The starting design is a minibinder of 74 residues, and it has no dependable predicted position on its target, a META domain-containing protein from Phaeovulum sp. All structures described here are predictions, and every change in binding is a computer model's assessment of them rather than a measurement.

The target sequence, which may be one domain of the protein: MHRLPLFLMASLAFAMPAAADPFAALPIGGQWRVVAIAGEAVPSGAEITLSRAAADSVGGKVICNTWSRPISASGEKLMLGGLTTTKMLCDFDFFKYEFAFNDLLGKVDSVREAAGGIELLANGAVVITAAR

The starting binder sequence: QLSKGELEGYRARIFRFRLGDKLYVLALPTNPETGDRRLEYFEFPLEEVEDEDEPVEYVIEELEEYGVVEVEVQ

Modelled complex:
């Protein structure tokens, strides 16, 4: 008479929550083209770009100007510092996009991956959409 | 900050647009003799705006205090 050994090993794997990385969607060296601001599409002639140039810096083009901001984290939120920018007067038809980008970018507190790029959020609302 | 008369003789274009919960009024004064161009902007909480023409009229009055002689609203 063979006795079958009944070993029932219930392994309870406790999945520890991974710490959120507020920079997960902004790898160093990442580059994006801004395609929407506050839900309004950016015209193709209005060049607005964003890059993570260094661990503590983001920057790019905004119409005919170059811009940069310090970037850091406070807990799970991002904090963008003061704007450094050239101050050329660009095409008047694009002034509202330059203004809106500079203003809203300063309010961004998180970034997430999205299809084809990233979404930048302020207080839970998407304010800037950028594509690879 | 602009001072009274700083834009004497300038001619300005004004744009208005909504962004988020605010109305923005953007002013583009230009000196027709020198070609000097300036950029001024004002923000108004939309919850405080009953008529979007009122913020524009306010900005026109401010520009006139600075010496602007012609304003074109876009």
């Amino acid at each position: 008479m063979h006795r079958l050994p009944l070993f029932l090993m219930a392994s309870l794997a406790f999945a520890m929550p991974a710490a959120a990385d507020p920079f997960a969607a902004l790898p160093i060296g990442g580059q994006w083209r801004v395609v929407a601001i506050a839900g309004e599409a950016v015209p193709s002639g209005a060049e607005i770009t964003l890059s993570r140039a260094a661990a503590d810096s983001v920057g790019g083009k905004v119409i005919c100007n170059t811009w940069s901001r310090p970037i850091s984290a406070s807990g799970e939120k991002l904090m963008l510092g003061g704007l450094t920018t050239t101050k050329m007067l660009c095409d008047f038809d694009f002034f509202k996009y330059e203004f809106a980008f500079n203003d809203l970018l300063g309010k961004v507190d998180s970034v997430r991956e999205a299809a084809g790029g990233i979404e930048l959020l302020a207080n839970g609302a998407v304010v800037i959409t950028a594509a690879r | 900050q602009l001072s009274k008369g700083e834009l004497e003789g300038y001619r300005a274009r004004i744009f208005r647009f909504r962004l988020g919960d605010k109305l923005y009024v953007l002013a583009l004064p230009t000196n027709p003799e020198t070609g000097d161009r300036r950029l001024e902007y004002f923000e108004f909480p939309l919850e405080e705006v009953e008529d979007e023409d009122e913020p524009v009229e306010y900005v026109i009055e401010e520009l006139e205090e600075y010496g602007v002689v012609e304003v074109e609203v876009q």

The first round puts methionine in place of Arg37, in a binder loop, and the modelled interaction gets weaker. A positive charge gives way to a flexible, nonpolar side chain, but neither version can be placed reliably on the target, so contacts cannot explain the result. Arg37 stays.

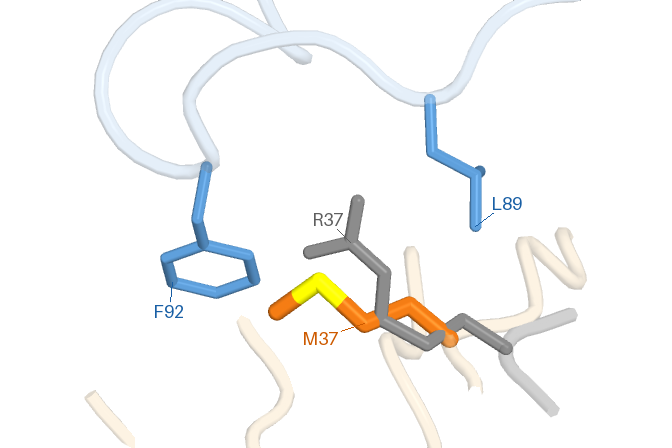
Methionine in place of binder Arg37 near target Leu89 and Phe92, with the old side chain gray, the new one orange and target residues blue. In every panel, a dashed line is a polar contact in that particular model; the text counts only contacts that most of the models share.

The second round combines valine in place of Ile14, in the binder's first strand, with alanine in place of Arg38, in a loop. The modelled interaction gets stronger. Both side chains shrink, and the binder now takes a definite position, although neither new residue keeps a contact with the target. The effect may be indirect, and it cannot be assigned to either substitution alone. Both are carried forward.

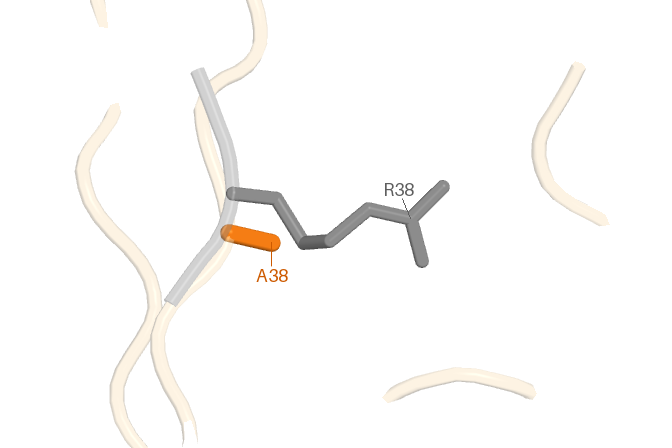
Alanine in place of binder Arg38, with no target residue close enough to draw.

Asparagine in place of Tyr41, in the binder's fourth strand, weakens the modelled interaction. In the best design so far, the tyrosine rests against target Phe99; with asparagine, the binder's placement becomes uncertain. A small polar amide is probably a poor partner for this aromatic surface, and the substitution is dropped.

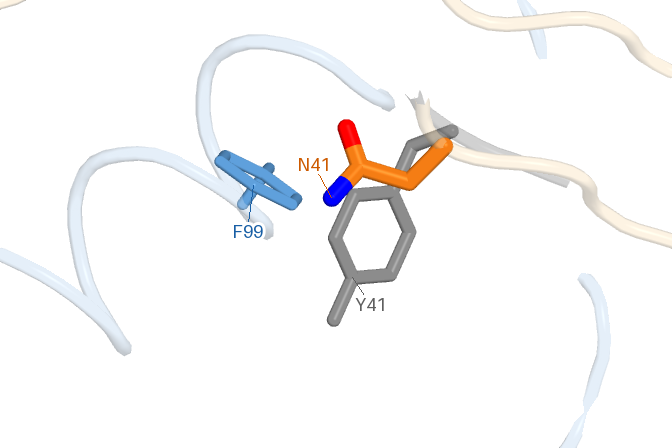
Asparagine in place of binder Tyr41, overlaid on the earlier design's pose beside target Phe99.

With serine in place of Phe17, in the binder's second strand, the modelled interaction is weaker. The phenylalanine lies against Lys96 and Phe99 on a helical stretch of the target, whereas the serine variant has no settled position. A large ring can cover both another ring and the hydrocarbon part of a lysine, which serine is presumably too small and polar to do. Phe17 is retained.

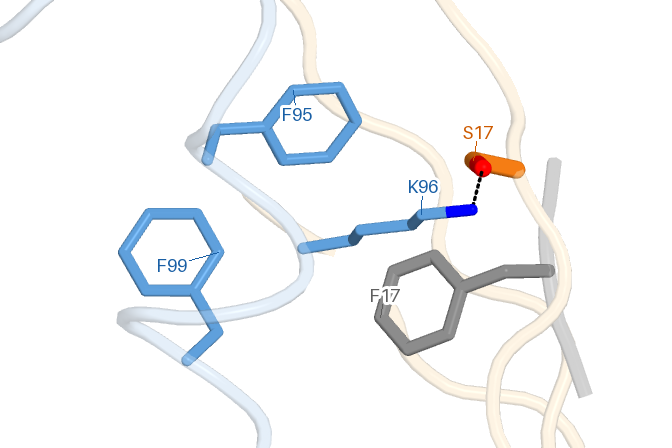
Serine in place of binder Phe17, with target Phe95, Lys96 and Phe99.

Next comes tryptophan in place of Phe15, in a binder loop, and the modelled interaction weakens. The original ring touches target Phe92, but with tryptophan the complex is no longer predicted with confidence. Both residues are aromatic, so the greater bulk or different shape of the indole may be the difficulty. Tryptophan is not adopted.

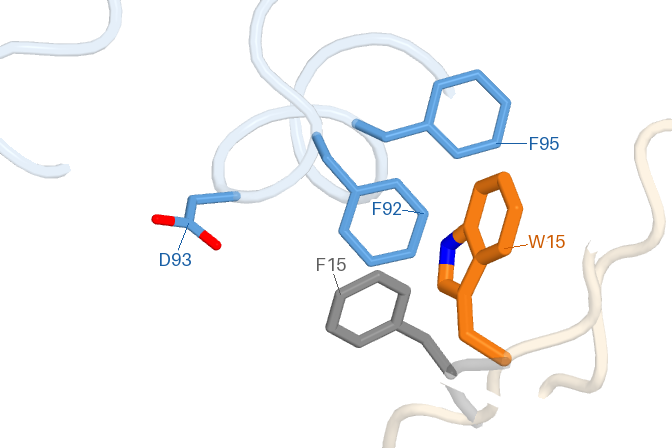
Tryptophan in place of binder Phe15, with target Phe92, Asp93 and Phe95.

The sixth round pairs glutamine in place of Leu19, in the binder's second strand, with phenylalanine in place of Leu28, in the third. Together they give a weaker modelled interaction. Leu19 nestles among target Phe99, Ala100, Asp103 and Leu104, and Leu28 meets target Phe92; the variant cannot be positioned reliably. An amide in a largely nonpolar patch could be responsible, as could crowding by the new ring. Both leucines stay.

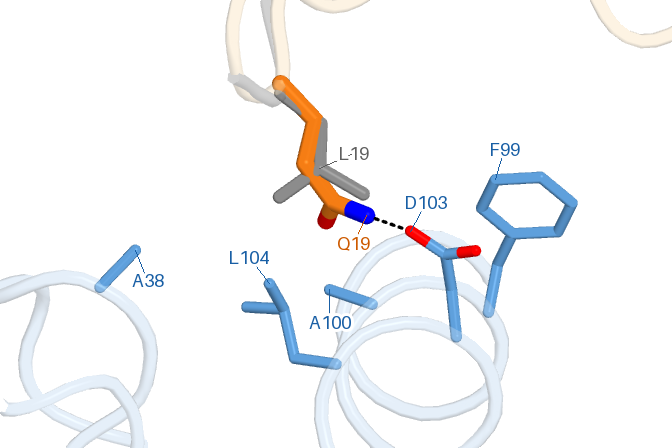
Glutamine in place of binder Leu19, with target Ala38, Phe99, Ala100, Asp103 and Leu104.

Lysine in place of Phe15, in the binder loop tested earlier, makes the modelled interaction stronger. Like phenylalanine, the lysine leans on target Phe92, but it adds a hydrogen bond to that residue's backbone and a salt bridge to target Asp93. A slender hydrocarbon stem with a positive tip seems to suit a spot where an aromatic residue adjoins an acidic one, without the bulk of tryptophan. Lys15 joins the best design so far.

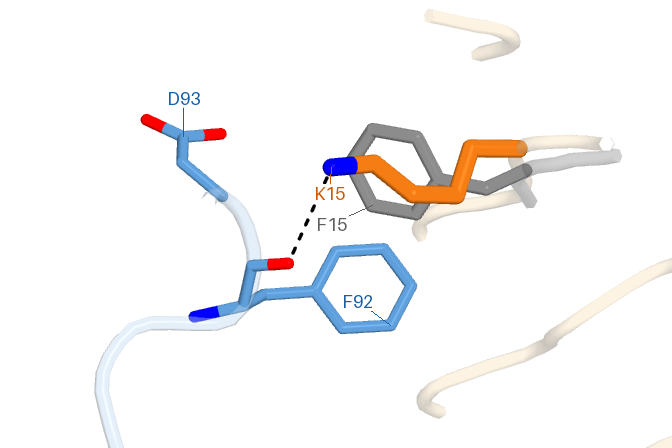
Lysine in place of binder Phe15, with target Phe92 and Asp93.

The eighth round introduces proline in place of Leu2, in a loop near the binder's amino terminus, and tryptophan in place of Tyr66, in its helix. The modelled interaction strengthens. Neither position holds a consistent target contact before or after, and binder Lys15 loses its hydrogen bond to the backbone of target Phe92. The contacts therefore leave the gain unexplained, and the two substitutions go forward as a pair.

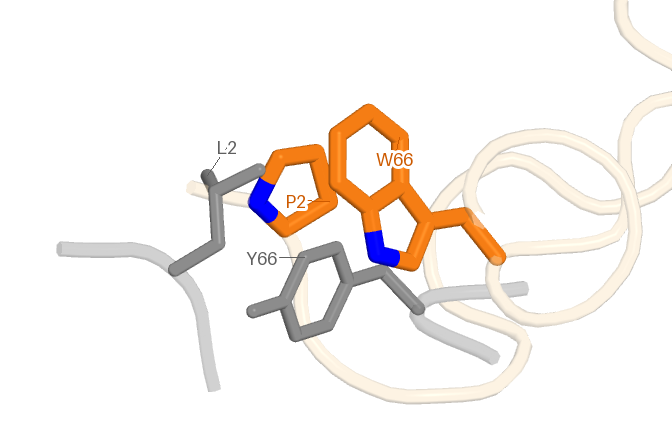
Proline in place of binder Leu2 and tryptophan in place of binder Tyr66, with no target residue near enough to show.

A substitution in another binder loop, glutamate in place of Gly20, yields a stronger modelled interaction. Glycine has no lasting contact with the target, while glutamate reaches target Leu104 and forms a salt bridge with target Lys107. It also comes close to the negative charge of target Asp103, but the new contacts appear to outweigh any repulsion. Glu20 is kept.

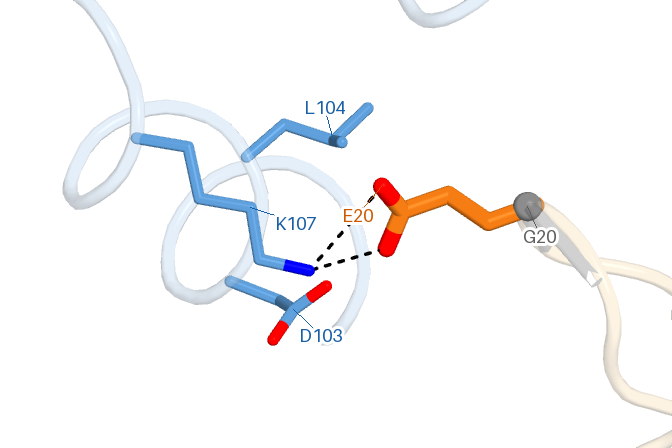
Glutamate in place of binder Gly20, with target Asp103, Leu104 and Lys107.

When the binder's second strand carries glutamine in place of Phe17, the modelled interaction gets much weaker. The ring's contacts with target Lys96 and Phe99 give way to an arrangement too uncertain to interpret. Glutamine is longer than serine, which suggests that reach alone cannot replace a broad nonpolar face. The design keeps Phe17.

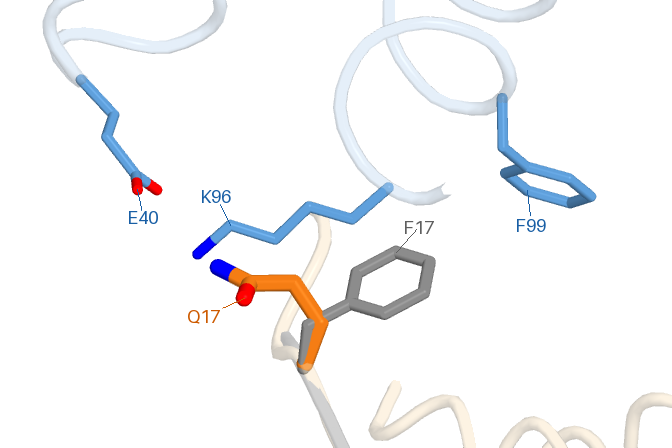
Glutamine in place of binder Phe17, overlaid on the earlier design's pose with target Glu40, Lys96 and Phe99.

The eleventh round tries serine in place of Arg13, in the binder's first strand, and the modelled interaction becomes weaker. Both residues touch target Phe92, but only arginine forms a salt bridge with target Asp93. Losing that charge pair is the likely cost, even though binder Lys15 offers another positive charge nearby. Arg13 remains.

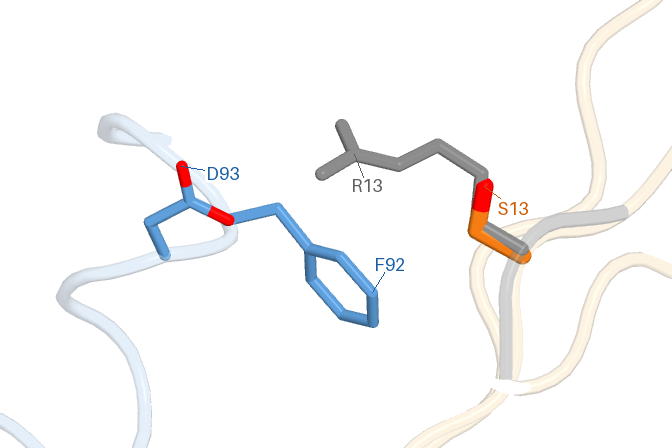
Serine in place of binder Arg13, with target Phe92 and Asp93.

Leucine in place of Tyr58, in the binder's helix, leaves the modelled interaction about the same. Neither the aromatic side chain nor its aliphatic replacement is in regular contact with the target, which is consistent with the lack of effect. The best design so far keeps its tyrosine.

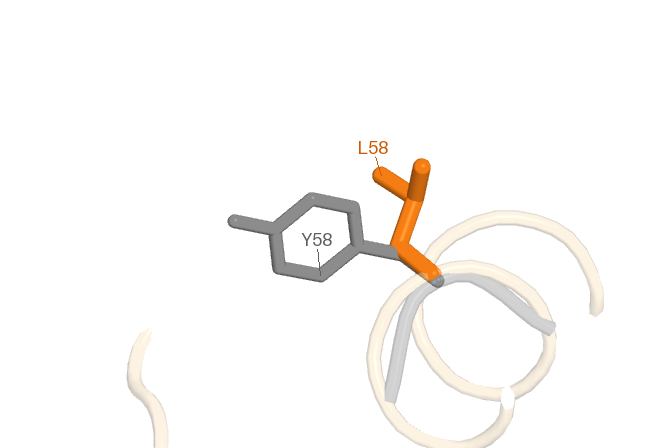
Leucine in place of binder Tyr58, with no target residue within drawing range.

With valine in place of Tyr41, in the binder's fourth strand, the modelled interaction grows stronger. The contact shifts from target Phe99, which tyrosine touches, to target Phe95. Valine and the asparagine tried earlier are similar in size yet have opposite effects, so nonpolar character probably matters more here than simply being smaller. Valine's branched shape also tends to suit a strand. Val41 is carried forward.

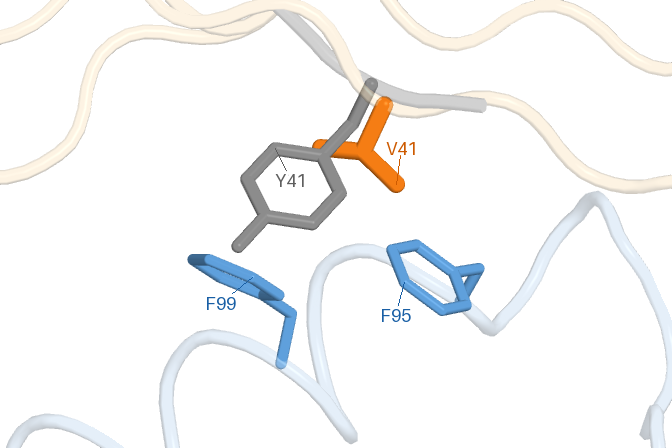
Valine in place of binder Tyr41, with target Phe95 and Phe99.

The fourteenth round puts proline in place of Leu26, in the binder's third strand, and the result is a stronger modelled interaction. Proline lies against target Phe92 and Phe95, just as leucine does. Elsewhere, binder Phe17 gains a contact with target Phe95, while binder Leu39 loses one with target Phe92. Proline often disrupts strands because it lacks a backbone amide hydrogen, but here its compact ring may let the surfaces settle together differently. Pro26 enters the best design so far.

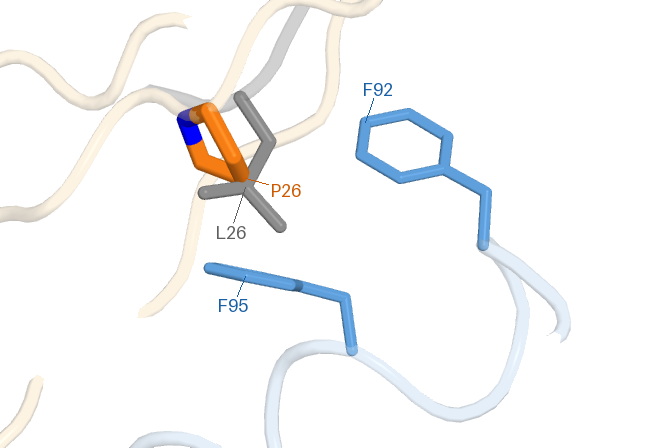
Proline in place of binder Leu26, with target Phe92 and Phe95.

Threonine in place of Phe17, in the binder's second strand, weakens the modelled interaction greatly. The ring now spans target Phe95, Lys96 and Phe99, and without it no trustworthy binding position emerges. Threonine is generally comfortable in strands, so the missing nonpolar surface is a likelier cause than backbone preference, in keeping with the serine and glutamine results. Threonine is set aside.

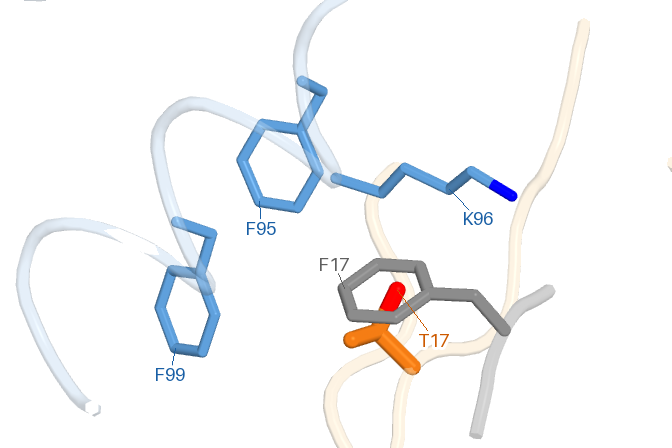
Threonine in place of binder Phe17, with target Phe95, Lys96 and Phe99.

The next round combines aspartate in place of Phe17, in the same strand, with aspartate in place of Glu20, in the following loop. The modelled interaction becomes far weaker. Before the change, binder Phe17 covers target Phe95, Lys96 and Phe99, while binder Glu20 lies along target Leu104 and Lys107 and pairs with the lysine's charge. Afterward, the binder's location is unclear. The other results at position 17 make the lost ring a plausible cause, but a shorter acid at position 20 may contribute too. Neither substitution is kept.

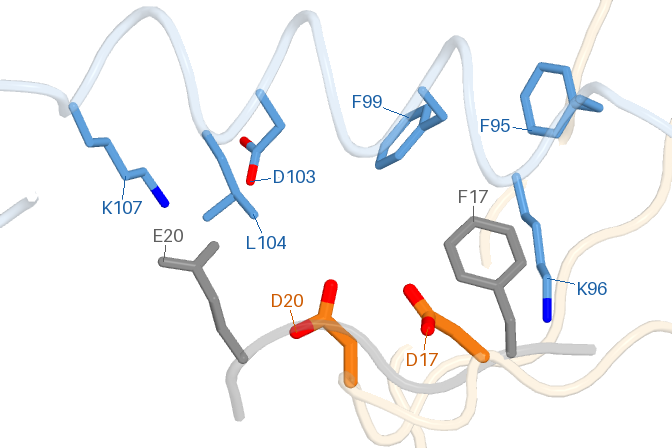
Aspartate in place of both binder Phe17 and Glu20, overlaid on the earlier design's pose with target Phe95, Lys96, Phe99, Asp103, Leu104 and Lys107.

Alanine in place of Lys15 and isoleucine in place of Leu39, both in binder loops, leave the modelled interaction essentially unchanged. Alanine still touches target Phe92 but gives up the salt bridge to target Asp93. Isoleucine retains leucine's contacts with target Leu89 and Phe95 and adds one with Phe92. The gain may offset the loss, or both may matter little; the paired change cannot distinguish these readings. Lys15 and Leu39 stay.

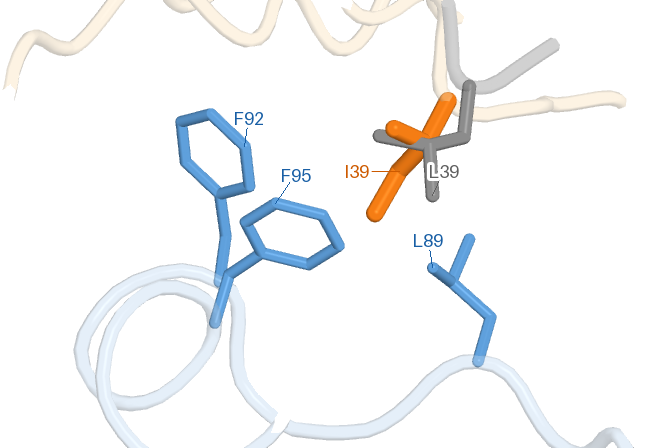
Isoleucine in place of binder Leu39, with target Leu89, Phe92 and Phe95.

The best design overall is the one from the fourteenth round. It differs from the start by carrying Pro2, Val14, Lys15, Glu20, Pro26, Ala38, Val41 and Trp66. Its modelled interaction is far stronger than that of the starting design, and its interface is predicted with confidence.

Its sequence is: QPSKGELEGYRARVKRFRLEDKLYVPALPTNPETGDRALEVFEFPLEEVEDEDEPVEYVIEELEEWGVVEVEVQ

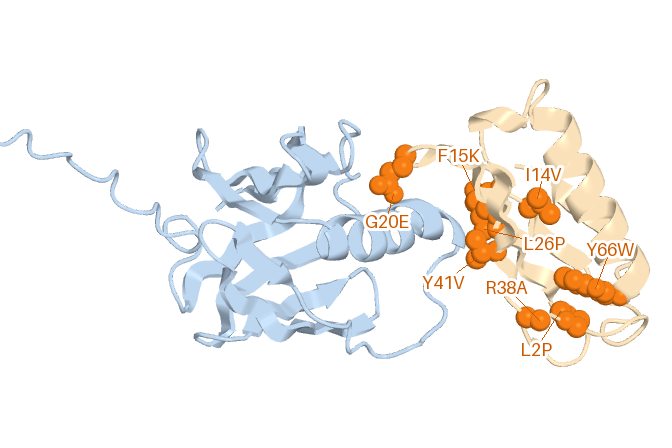
The whole final complex, with the target pale blue, the binder pale orange and side chains that differ from the start shown as orange spheres.

Against this target, the predictions favor a nonpolar binder face covering the helical surface formed by target Phe92, Phe95 and Phe99. At its center they favor a large hydrophobic side chain at binder position 17, where phenylalanine outperforms every polar replacement tried. Binder Pro26 and Val41 supply compact nonpolar contacts with target Phe95. Around them, binder Leu19 and Tyr24 meet target Phe99, binder Leu28 meets target Phe92, and binder Arg37 and Leu39 meet target Leu89, although the separate value of these contacts is less clear.

At the edges, the predictions favor complementary charges on long side chains: binder Arg13 and Lys15 toward target Asp93, and binder Glu20 toward target Lys107. The evidence for a positive charge is firmer at position 13 than at 15. The choices they disfavor in the binder are polar or acidic replacements for Phe17, a small polar residue at position 13 or 41, tryptophan at position 15, and the combination of glutamine at 19 with phenylalanine at 28.